User: How does a nanobody grip a site made of β-strands and loops, where backbone groups need hydrogen bonds and nonpolar side chains need cover? The target is a gamma-butyrobetaine hydroxylase-like N-terminal domain-containing protein from Pseudomonadota.

Target: MADQQAAAAAPQSLTVHGASRVLEIAFDDGASFRIPFELLRVYSPSAEVQGHGPGQEVLQTGKRDVQITAIEPVGHYAIKPVFSDGHQSGLFTWPYLYRLGRDQESLWQQYLQRLADAGLDRDAPMPAARSGGAGAGGGCGTH

Starting nanobody: QVQLQESGGGLVQPGGSLRLSCAASGTISSDNTMGWYRQAPGKERELVASIARFNTILYAESVEGRFTISRDNVKNTLYLQMNSLKPEDTAMYYCRDKPSDSWGQGTQVTVSS

Here is the predicted structure of the unmutated complex.
Amino acid sequence: MADQQAAAAAPQSLTVHGASRVLEIAFDDGASFRIPFELLRVYSPSAEVQGHGPGQEVLQTGKRDVQITAIEPVGHYAIKPVFSDGHQSGLFTWPYLYRLGRDQESLWQQYLQRLADAGLDRDAPMPAARSGGAGAGGGCGTH
Amino acid sequence: QVQLQESGGGLVQPGGSLRLSCAASGTISSDNTMGWYRQAPGKERELVASIARFNTILYAESVEGRFTISRDNVKNTLYLQMNSLKPEDTAMYYCRDKPSDSWGQGTQVTVSS
């Protein structure tokens, strides 16, 4: 599994750059990554984004300008970023952050493909939570 | 119980520098999340910079590249080096120890226009 090569790496530092909108991470194996806040947000390992079962993933849009306004360390193994859109339920473990940093270009292309397959662009309003043509209003909101 | 005392505020011209200090007393861990917050008149208190476990540092958008947070664990003191100050940085600045939810009394920074 892709995370096995990264399993032992731990961060030496993390810096949230609010103007650049990147999380900078230096790992003790010498790797260093600058990960855009948007990538972190659209790949958040949270039930809100990943769902609770097959087919329940929620494609995230409209996150281009999201900020990280706080980071909460969790145990000795993860962080929980607080995003400006109110999302704070993602528990980002060190192996997961390493994967995001290492693979960020391919993950971004996969995200763009998901948008294309859904007929959406990156800045689209978040899709309505309900499917169904009966009616009523497309959801407002980013989750 | 943690007590926090800020110092180093003052009046400075635009483009100037100040260094804020926050002396902590009581039981405090070098792994505590601590931060600098500021509040201008009529505005809500906002986070400026924080430092936490794993050498985790956050800078707000408005201060990135100008301010530097640091911690001296021997002196039990949190610092904020503020460079290239702007009138918009005028505020009361507060130190916070997050685990105890303790705040200092604040130190005023005024950047004259």

Expert: Here the binder's CDR2 pairs its backbone with target L14, V16 and G18, while its side chains reach a patch around target I71, P73 and W94. Numbering runs sequentially along each chain, without an antibody scheme. All structures and binding changes are computed predictions, not measurements.

User: Call the best design so far the parent. Binder R53 touches target P73 and hydrogen-bonds to the G75 backbone; binder N55 touches S13 and pairs with L14. Is R53Y with N55D predicted to bind more strongly or weakly?

Expert: Far more weakly, with no reliable placement on the target. Losing arginine's hydrogen bond or putting a negative charge beside the strand could each be responsible.

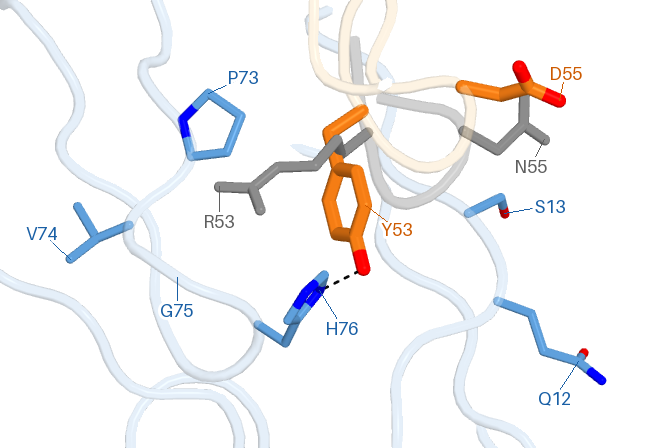
R53Y and N55D near target Q12, S13, P73 and G75, with old side chains gray, new ones orange and target residues blue. Dashes in these pictures mark polar contacts in a single prediction; the text goes by what most predictions agree on, which may be fewer bonds.

User: Binder F54 rests against target P73, H76 and W94. Is F54Y with R53K an upgrade?

Expert: No, a large predicted downgrade, again without a trustworthy pose. Both look conservative, but tyrosine brings a hydroxyl to a largely nonpolar patch, and lysine lacks arginine's broad hydrogen-bonding group.

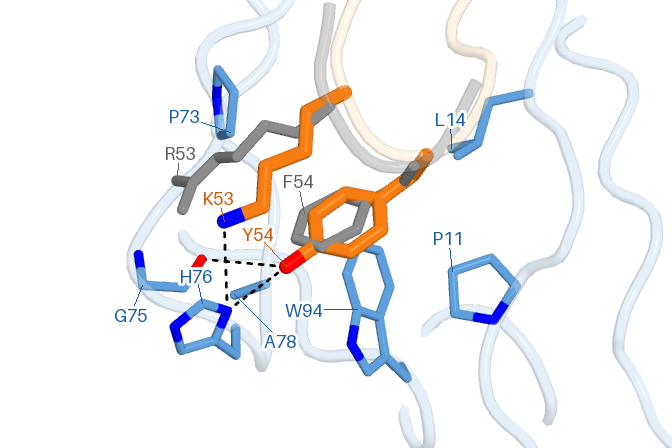
F54Y and R53K near target P73, G75, H76 and W94.

User: Binder L58 contacts target V16, I68, T69 and A70; binder Y59 touches T15 and bonds through its backbone to V16 and G18. Does L58I with Y59W bind more tightly or loosely?

Expert: Much more loosely, by prediction, and the pose is uncertain. Isoleucine's early branch or tryptophan's bulk may crowd the paired strands.

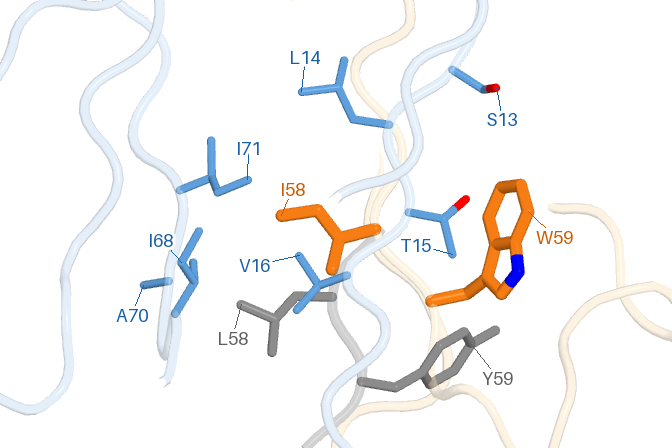
L58I and Y59W near target T15, V16, I68 and A70.

User: Suppose those positions carry L58M and Y59P. Is the binder poorer?

Expert: No, it is predicted to be better, and becomes the parent. M58 covers target V16, T69 and A70. P59 keeps T15 but loses both backbone bonds. Elsewhere, binder F54 gains target I79, and binder N55 bonds to the Q12 backbone, suggesting that the loop settles differently.

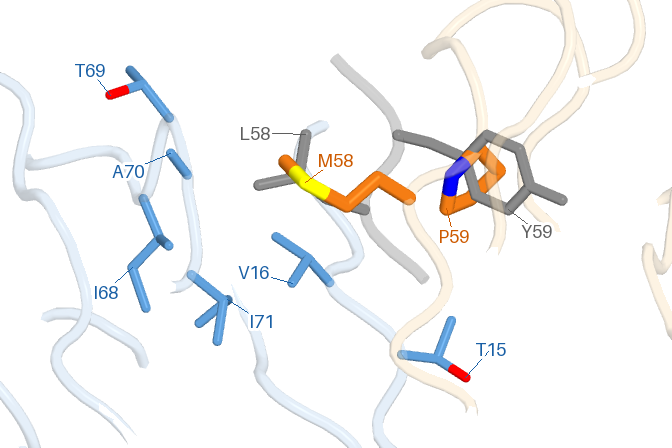
L58M and Y59P near target T15, V16, T69 and A70.

User: Binder P59 touches only target T15. Is the reversion P59Y stronger or weaker?

Expert: Weaker, in the prediction. Tyrosine touches T15 without recovering its backbone bonds, although binder E64 gains a hydrogen bond to target H17. Proline therefore contributes, perhaps by restraining the loop.

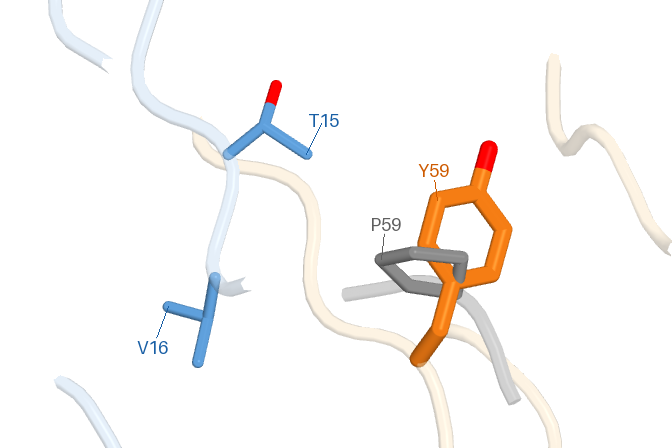
P59Y beside target T15 and V16.

User: Binder F54 now contacts target P73, H76, I79 and W94. Is F54M with P59Y an upgrade?

Expert: No, a large predicted downgrade. M54 keeps only P73 and W94, while Y59 still touches T15. The reversion already costs something alone, and thinner packing may compound it.

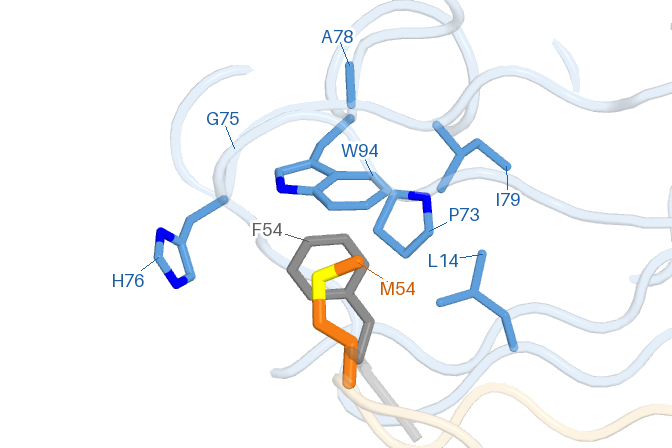
F54M near target P73, H76, I79 and W94.

User: Does F54M alone bind more tightly or loosely than the parent?

Expert: Neither; it is expected to bind about as well, and F54 stays. Methionine again gives up target H76 and I79, so covering P73 and W94 seems sufficient while binder P59 is present.

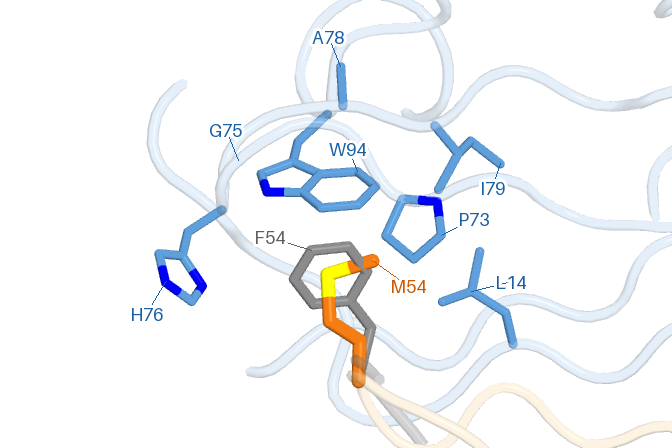
F54M beside target P73 and W94.

User: Suppose F54M comes with M58L, where binder M58 covers target V16, T69 and A70. Is the binder poorer?

Expert: Yes, much poorer in the prediction. M54 keeps its two partners, but L58 reaches only V16. Since F54M alone is neutral, the shorter leucine is the likely cause, at least in this combination.

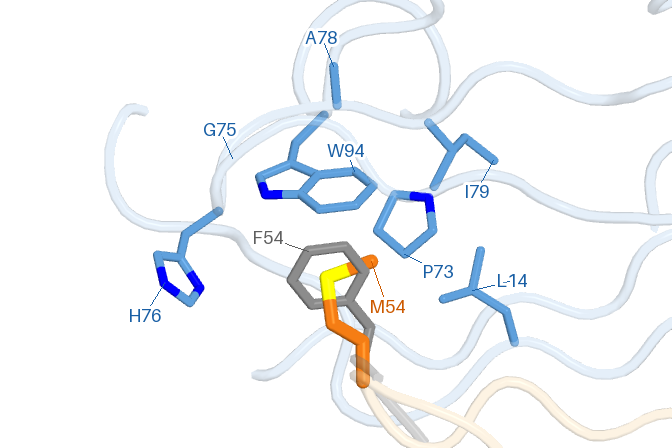
F54M near target L14, P73 and W94.

User: Binder I57 pairs with the backbone of target L14 and V16 and leans on T15. Is I57S with F54W stronger or weaker?

Expert: The prediction is weaker. W54 adds target P11, and S57 keeps the pairing and hydrogen-bonds to T15, but binder N55 loses its Q12 bond. The larger ring may shift the loop, or serine may support a strand less well than isoleucine.

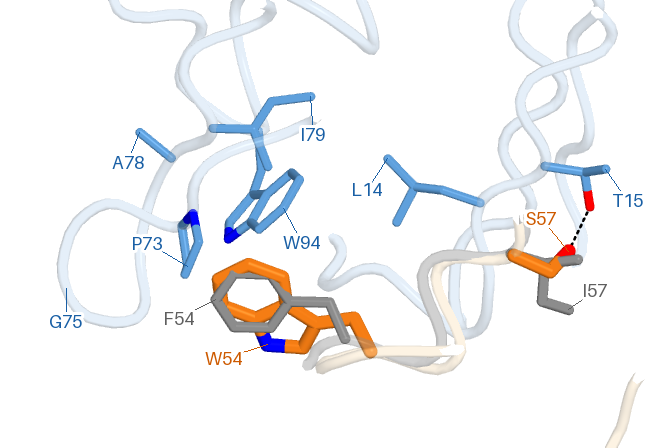
F54W and I57S near target T15, P73, I79 and W94.

User: Binder N55 bonds to the backbone of target Q12 and L14 and touches S13. Is N55L an upgrade?

Expert: No, a large predicted downgrade, with no dependable pose. Leucine is similar in size, but its side chain cannot hydrogen-bond. Asparagine's neutral amide, or its ease in forming turns, probably matters, which would also fit the earlier result with N55D.

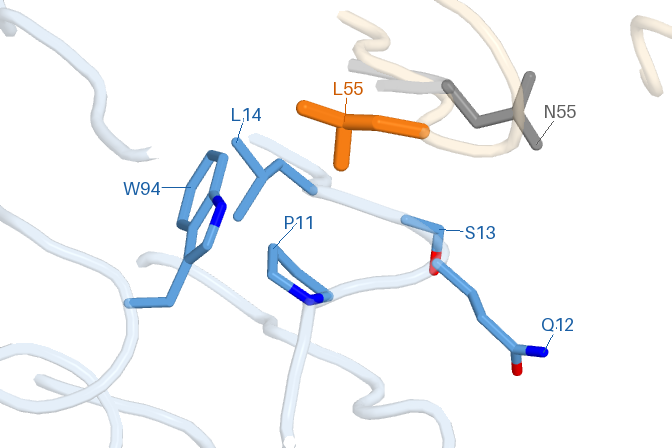
N55L near target Q12, S13 and L14.

User: Binder T56 touches just target I71 in the parent. Does T56I bind more tightly or loosely?

Expert: More tightly, as modelled, and it is carried forward. I56 contacts both L14 and I71, although binder F54 loses target I79. Isoleucine keeps threonine's strand-friendly branching and likely suits those hydrocarbon neighbors better than a hydroxyl does.

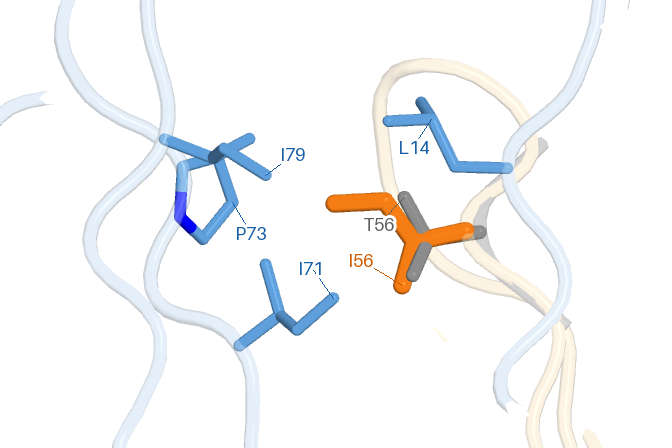
T56I beside target L14 and I71.

User: Suppose R53L and I57L are present, replacing the binder's arginine at target P73 and G75 and its isoleucine along the paired strand. Is the binder poorer?

Expert: Yes, predicted binding is far poorer. L57 keeps isoleucine's contacts, while L53 touches P73 without the G75 bond. Binder E64 loses its bonds to target S20 and gains one to H17. Those losses may explain the drop, but neither substitution is isolated.

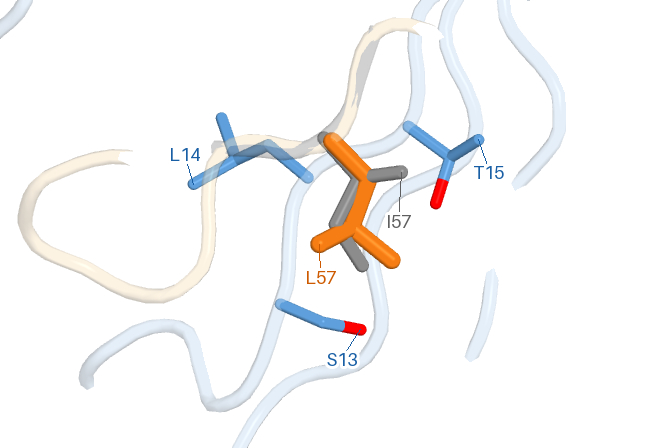
I57L beside target S13, L14 and T15.

User: Binder F54 now touches target P73, H76 and W94, and binder M58 touches V16 and A70. Is F54L with M58F stronger or weaker?

Expert: Stronger by prediction, making this the parent. L54 keeps P73 and W94, while F58 spans V16, T69 and A70. The ring plausibly covers that surface better, though this step cannot divide the credit.

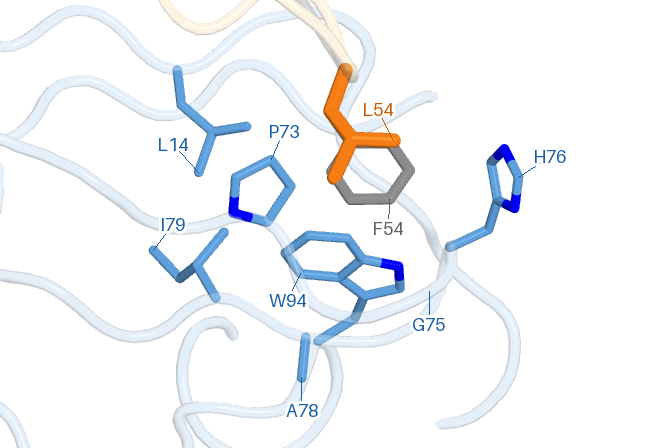
F54L near target P73, H76 and W94.

User: Binder F58 holds those three contacts, while binder K98 in CDR3 has no lasting ones. Is F58L with K98G an upgrade?

Expert: No, a predicted downgrade. L58 reaches only target V16, and G98 makes no consistent contact, which points toward position 58.

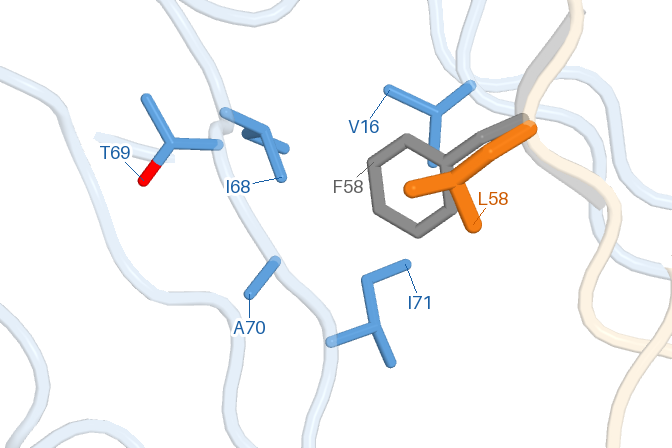
F58L near target V16, T69 and A70.

User: Does F58L alone bind more tightly or loosely?

Expert: More loosely, the prediction says, so the loss does not require K98G. Leucine again misses target T69 and A70, apparently lacking the reach of phenylalanine or methionine in these designs.

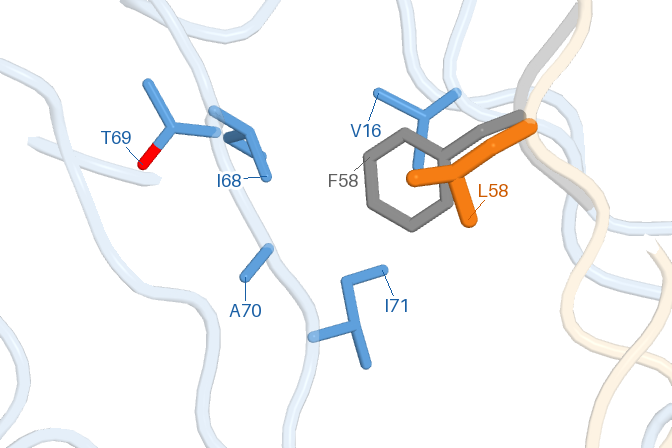
F58L beside target V16, I68, T69 and A70.

User: Binder L54 sits against target P73 and W94. Suppose it becomes L54Q. Is the binder poorer?

Expert: Yes, poorer as computed. Glutamine hydrogen-bonds to the target's G75 backbone but abandons both packing partners, and binder F58 loses target T69. One polar bond seems not to repay the lost nonpolar cover.

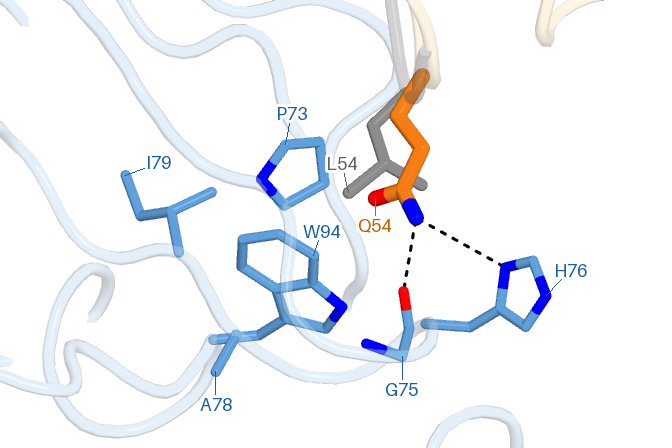
L54Q near target P73, G75 and W94.

User: Which design comes out best, and what does this target want?

Expert: The best carries F54L, T56I, L58F and Y59P. It has a confidently modelled interface and is predicted to bind far better than the start.

Best design: QVQLQESGGGLVQPGGSLRLSCAASGTISSDNTMGWYRQAPGKERELVASIARLNIIFPAESVEGRFTISRDNVKNTLYLQMNSLKPEDTAMYYCRDKPSDSWGQGTQVTVSS

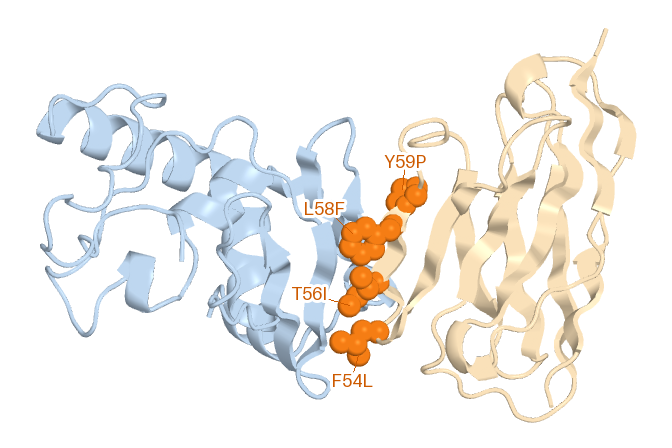
The final complex, with the target pale blue, the binder pale orange and side chains that differ from the start as orange spheres.

The predictions favor a CDR2 whose N55 and I57 pair with the backbone of target L14 and V16, flanked by nonpolar side chains. Binder position 54 suits leucine, phenylalanine or methionine against target P73 and W94. Position 56 prefers isoleucine against L14 and I71, position 58 a far-reaching side chain such as phenylalanine across V16, T69 and A70, and position 59 proline beside T15.

They also favor keeping the amide of binder N55 and, less certainly, R53 and I57, which change only in paired substitutions. Binder E61 and E64 contact the target's loop around G18 to S20, but are never varied. Avoid leucine at 55, glutamine at 54, and a return to leucine at 58 or tyrosine at 59.